# Side-chain recognition at an arginine-rich protein surface

A site that mixes arginines with small, uncharged residues poses a problem of balance: a partner must displace water from the surface while compensating the charged and polar groups it covers. Here the site belongs to an HTH hxlR-type domain-containing protein from Pseudonocardiaceae, and the partner is a 63-residue minibinder.

Target sequence: MRANDWTLAVDTYNIGKLFHSNWDLAVLALLRDGPCRPRDLARMAAEWPFRDRWNGTKATLNPSRITEALRVLTEEGLVDKTTLSEGWDRSVEYGLTDAGAELLPVLESMQAWLRRHAALFENADGSPRHRRAGKTPSKGRRRASA

Starting binder sequence: GPDLKKMNLDQLEDYLFLSYPDLFGIRDSGDTSGEAAARMAELITQIDETGKAIVVKKIEDAQ

Here is the predicted structure of the unmutated complex.
Amino acid sequence: MRANDWTLAVDTYNIGKLFHSNWDLAVLALLRDGPCRPRDLARMAAEWPFRDRWNGTKATLNPSRITEALRVLTEEGLVDKTTLSEGWDRSVEYGLTDAGAELLPVLESMQAWLRRHAALFENADGSPRHRRAGKTPSKGRRRASA
Amino acid sequence: GPDLKKMNLDQLEDYLFLSYPDLFGIRDSGDTSGEAAARMAELITQIDETGKAIVVKKIEDAQ
């Protein structure tokens, strides 16, 4: 960034407002290989369970979260909704818009950054850095358990 | 409504995903009428019953 160009801060602030939860970005990434029905997203999420790197527990992309993320992404113009059939067996499909697809290289750069800087999330012993409270034996049950 | 026992897993999952936007639409509308409350209760029941049918179907298909 040039010394007299402050627009990065303003632009980053506005980009941050596009997303309401971590699931918005996750769902956008799941759409990278083409349009999906919401059940396809649920099946992908079940096959690739999310690990919460902040506390070391499983994060679940459940139907409620999928629905909210798709609504937000559609309202922001990053995803298109297509109705495939009518009636009680009505089905819908979601795909990235051109604008949504152009975010994929940005997400891949963020992924690369995350992998290079894993130490921000892990101690040398591999335990989650941000939930190391209770390292004494008397606090062991404060960790997320099975 | 539809007979959940006659649906396959794809149909059940599609039905579930039709229910959540309807529920959220009422939630976000701010409508506090008794009619809205009754409709939300119906959708919550529908989501619960459909979810249970999905679990049963997955068990049956795994056998």

Every structure and every effect on binding described here comes from computational prediction, not measurement.

The starting binder, which serves as the initial running best, meets the target mainly through its first helix. Binder Asp10, Glu13 and Asp14 pair with target arginines. Binder Leu16, Phe17, Leu18, Tyr20, Pro21 and Phe24 rest against the surface, and binder Arg27 pairs with target Glu68.

## Phe17Asn

Modelling of Phe17Asn against the target places it far below the running best. The binder's phenyl ring sits among target Pro38, Arg39, Ala42, Pro63 and Ile66, whereas the asparagine variant cannot be positioned reliably. A small, polar amide is probably a poor filling for this largely nonpolar pocket. Phe17 stays.

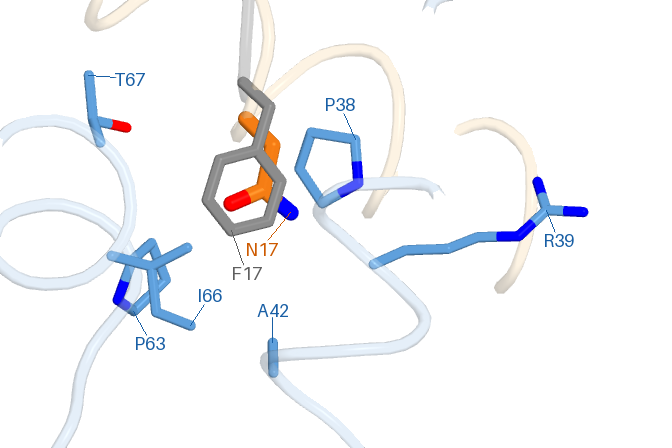
Phe17Asn near target Pro38, Arg39, Ala42, Pro63 and Ile66, with the old side chain gray, the new one orange and target residues blue. Throughout, dashed lines are the polar contacts of just the one model drawn; the text goes by what most predictions agree on, which may be fewer bonds.

## Gly25Asp

The Gly25Asp variant makes a large gain in predicted affinity. Glycine at this first-helix position has no lasting contact with the target, but aspartate forms a salt bridge with target Arg71. That arginine also gains contact with binder Phe24 and a salt bridge with binder Asp28, suggesting that the new carboxylate holds it where neighbours can share it. This variant becomes the running best.

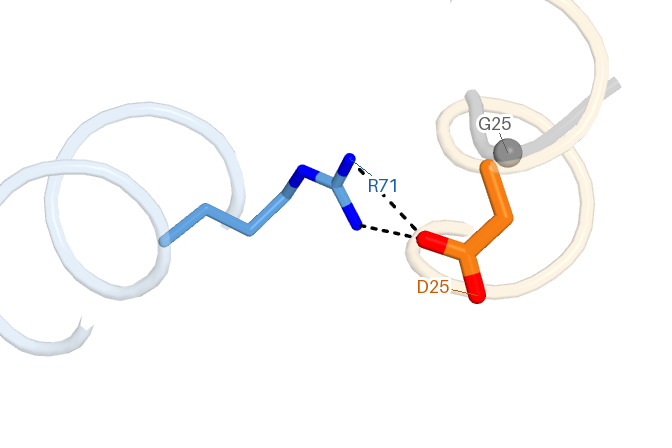
Gly25Asp beside target Arg71.

## Leu16Tyr

The binder with Leu16Tyr is predicted to underperform the running best. Both side chains lie against target Pro63, and the variant adds a contact between binder Met7 and target Trp88. These contacts do not explain the loss. Leu16 is retained.

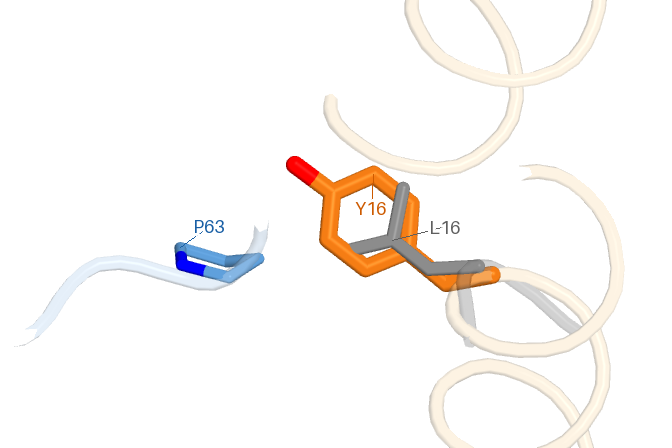
Leu16Tyr beside target Pro63.

## Arg27Tyr

The Arg27Tyr variant is expected to bind much less tightly than the running best. Binder Arg27 forms a salt bridge with target Glu68, although it also lies near the positive charge of target Arg71. Tyrosine makes no persistent contact. The ion pair appears to be worth more than any relief from repulsion, and Arg27 stays.

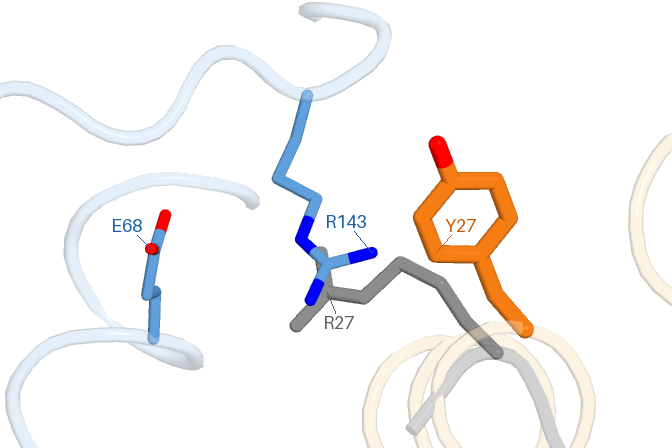
Arg27Tyr with target Glu68 and Arg143.

## Asp25Ala

For Asp25Ala, the prediction is impaired binding relative to the running best. Alanine gives up the salt bridge to target Arg71, and binder Phe24 loses touch with that arginine too. Since alanine favors helices, the benefit of aspartate probably depends on its carboxylate and goes beyond replacing a flexible glycine. Asp25 is kept.

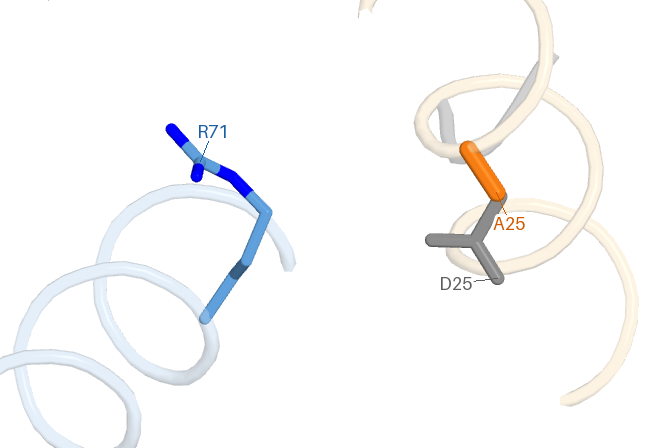
Asp25Ala beside target Arg71.

## Asp25Glu

Calculation places Asp25Glu below the running best. Glutamate preserves the charge but fails to hold the salt bridge with target Arg71, and the contact between that arginine and binder Phe24 again disappears. One extra methylene seems to misplace the carboxylate, so that length matters along with charge. Aspartate remains.

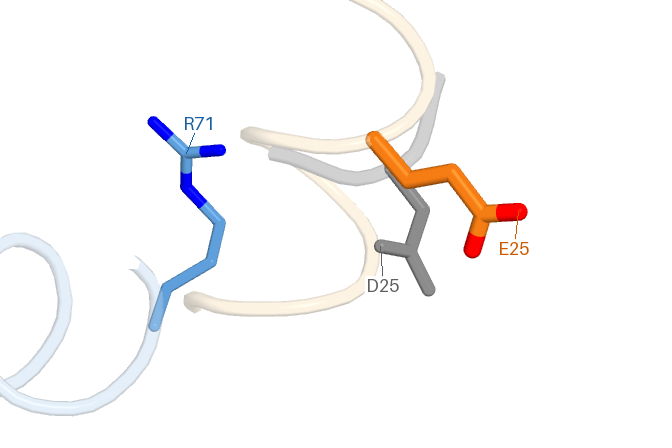
Asp25Glu with target Arg71.

## Glu13Leu

The Glu13Leu variant suffers a large loss of predicted affinity. Binder Glu13, early in the first helix, lies along target Arg39 and pairs with target Arg43. With leucine, the bound arrangement is too uncertain to describe. Removing an acid beside two arginines is a plausible cause, and the mutation is set aside.

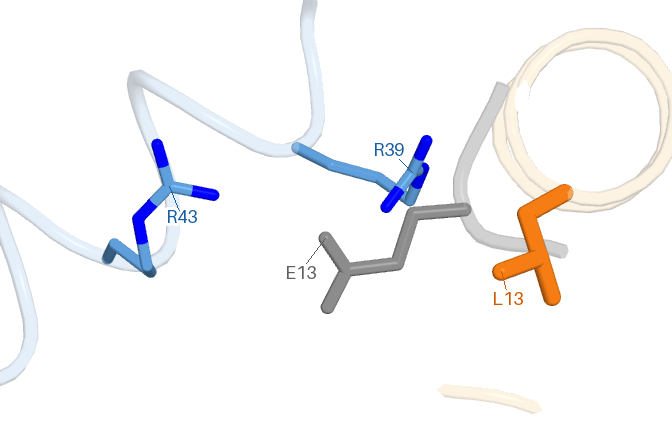
Glu13Leu with target Arg39 and Arg43.

## Thr45Ala

The binder with Thr45Ala roughly matches the running best in computed binding. The position lies on the binder's second helix, where neither threonine nor alanine maintains contact with the target, which probably explains the indifference. Thr45 stays.

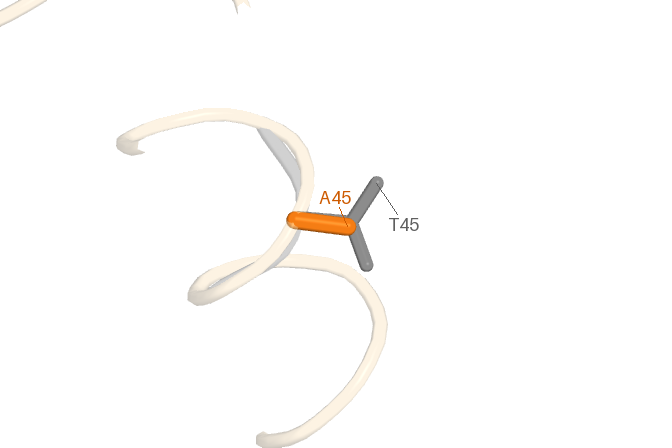
Thr45Ala, with no target residue near enough to be drawn.

## Pro21Asp

The Pro21Asp variant is expected to bind far more tightly than the running best. Proline rests against target Thr67. Aspartate instead forms salt bridges with target Arg71 and Lys81, plus a backbone hydrogen bond to Arg71. Elsewhere, binder Asp22 pairs with target Arg90, while binder Phe24 gains a backbone hydrogen bond to Arg71 and leaves target Ser64.

The added charge suits these basic partners, and removing proline may also let the first helix settle differently. This variant does not separate the two effects. It becomes the running best, carrying both Asp21 and Asp25.

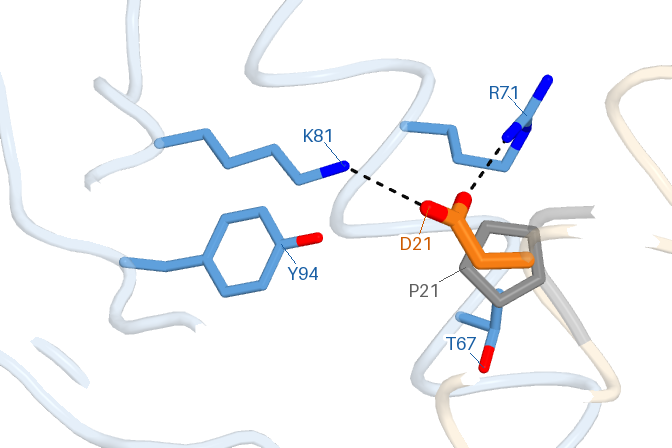
Pro21Asp among target Thr67, Arg71, Lys81 and Tyr94.

## Asp28Tyr

For Asp28Tyr, modelling indicates weaker binding than in the running best. Tyrosine trades the salt bridge with target Arg71 for a hydrogen bond to target Glu68. Binder Arg27 then loses its own pairing with Glu68, along with its proximity to Arg71, and binder Phe24 loses its backbone hydrogen bond. The new bond apparently cannot repay this disruption, and Asp28 is retained.

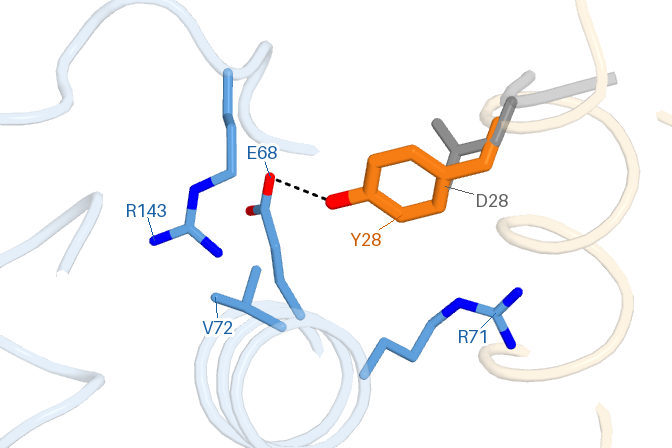
Asp28Tyr with target Glu68, Arg71, Val72 and Arg143.

## Leu18Asp

Modelling puts Leu18Asp about level with the running best. Leucine lies against target Arg90, and aspartate preserves that contact while adding a salt bridge and a backbone hydrogen bond to it. The cost of stripping water from the charges may cancel the benefit. Leu18 stays.

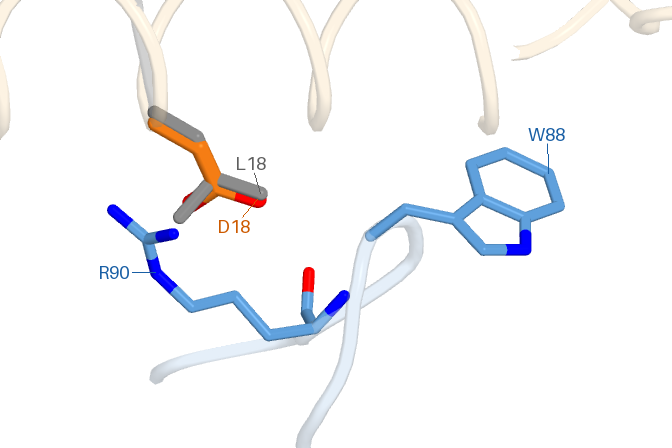
Leu18Asp near target Trp88 and Arg90.

## Phe17Lys

The Phe17Lys variant shows a steep drop in computed affinity. Phenylalanine occupies the pocket around target Pro38, Ala42 and Ile66, but no dependable complex emerges with lysine. As with asparagine, loss of the nonpolar ring is the likely cause, here perhaps compounded by a positive charge near target Arg39. Phe17 is kept.

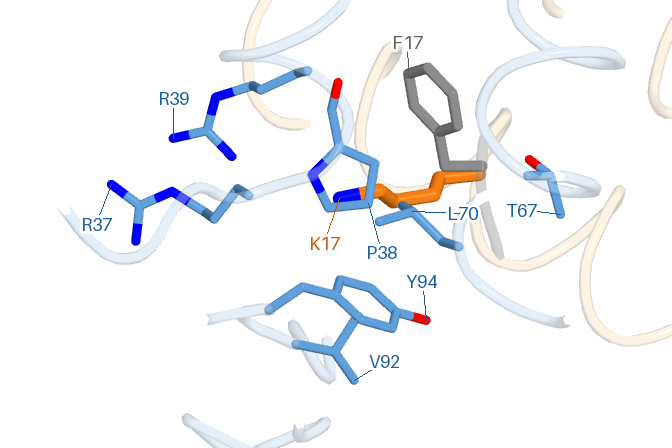
Phe17Lys laid onto the earlier design's pose, with target residues including Arg37, Pro38, Arg39 and Thr67.

## Leu18Arg

The binder with Leu18Arg is predicted to do about as well as the running best. Arginine keeps the contact with target Arg90, touches target Trp88, and donates hydrogen bonds to the backbone of target Gly87 and Trp88. Repulsion from Arg90 may offset these additions, although similar results for nonpolar, acidic and basic residues suggest a simply permissive position. Leucine remains.

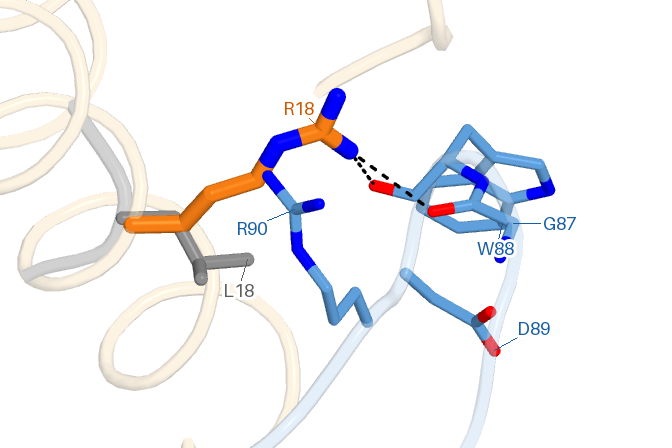
Leu18Arg beside target Gly87, Trp88, Asp89 and Arg90.

## Tyr20Leu

Taken alone, Tyr20Leu is expected to leave binding about as tight as in the running best. Leucine covers the same target residues as tyrosine, namely Pro63, Ser64 and Thr67. This patch seems to require neither the aromatic ring nor its hydroxyl. The mutation is not carried forward.

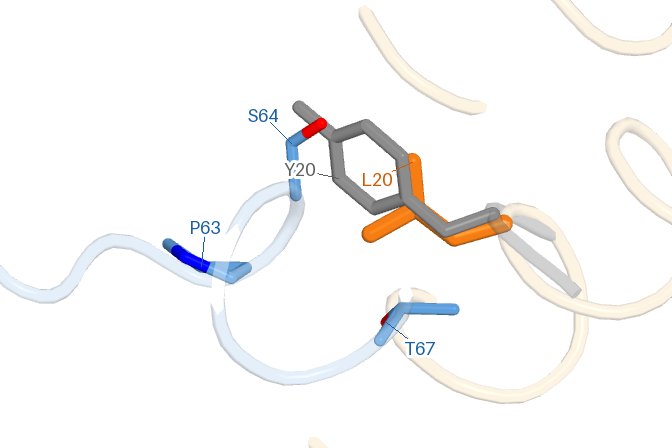
Tyr20Leu with target Pro63, Ser64 and Thr67.

## Phe24Glu

For Phe24Glu, the prediction is severely impaired binding. Binder Phe24 spans target Thr67, Glu68 and Arg71, whereas glutamate touches only Arg71 and lacks the backbone hydrogen bond. Binder Arg27 also loses its salt bridge with Glu68 and no longer lies near Arg71. Reduced surface coverage probably combines with repulsion from Glu68. Phe24 stays.

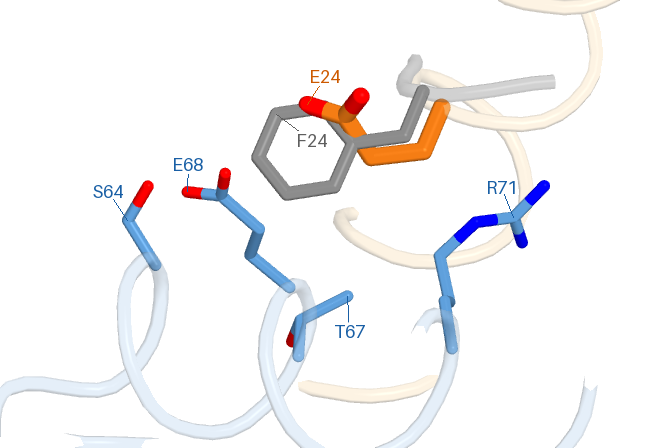
Phe24Glu among target Ser64, Thr67, Glu68 and Arg71.

## Phe24Val

Calculation ranks Phe24Val below the running best. Valine likewise touches only target Arg71, and binder Asp21 loses its salt bridge and backbone hydrogen bond to that residue. Nonpolar character alone thus seems insufficient: the broad ring may both cover the target helix and support the ion pairs around it. Phenylalanine is retained.

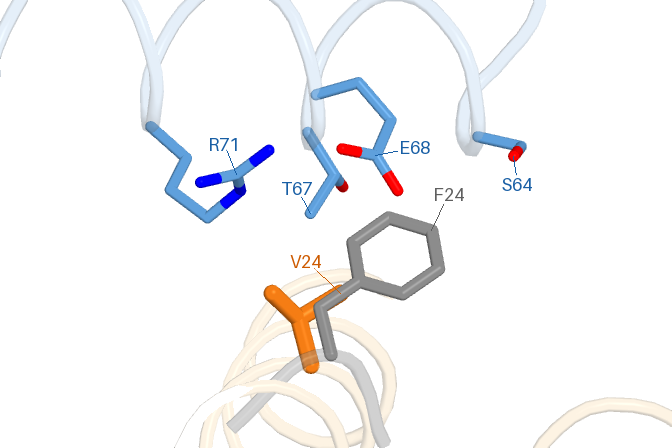
Phe24Val among target Ser64, Thr67, Glu68 and Arg71.

## What the target asks of a binder

The best design overall carries Pro21Asp and Gly25Asp. Its predicted binding is far better than that of the start, and its interface is modelled with confidence.

Final binder sequence: GPDLKKMNLDQLEDYLFLSYDDLFDIRDSGDTSGEAAARMAELITQIDETGKAIVVKKIEDAQ

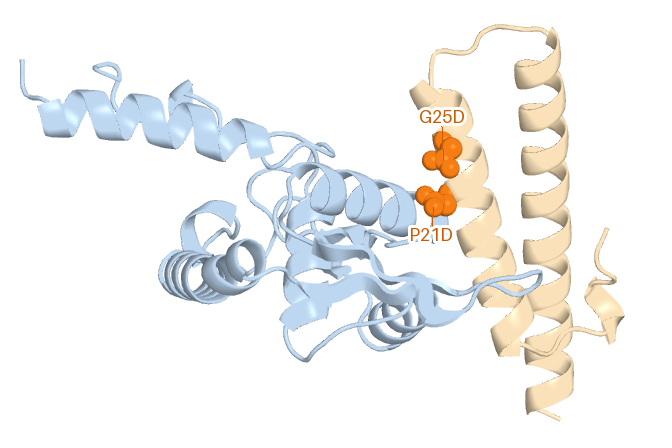
The final complex, with the target pale blue, the binder pale orange and the side chains that differ from the start as orange spheres.

The predictions favor a helix that presents two phenylalanines among well-placed acids. Binder Phe17 fills the pocket around target Pro38, Ala42 and Ile66, and binder Phe24 spans target Thr67, Glu68 and Arg71. At one end, binder Glu13 joins Asp10 and Asp14 in facing target Arg39 and Arg43. At the other, aspartates at binder positions 21, 25 and 28 converge on target Arg71, with Asp21 also reaching target Lys81, while binder Arg27 answers target Glu68.

The predictions disfavor polar or charged replacements for binder Phe17, a small or acidic residue at 24, tyrosine in place of Leu16, lengthening Asp25 to glutamate, and giving up the ion pairs at 13, 25, 27 or 28. Binder positions 18, 20 and 45 tolerate the substitutions examined. Negative charge is favored where its position and reach suit a particular partner, and an added salt bridge alone does not ensure better predicted binding.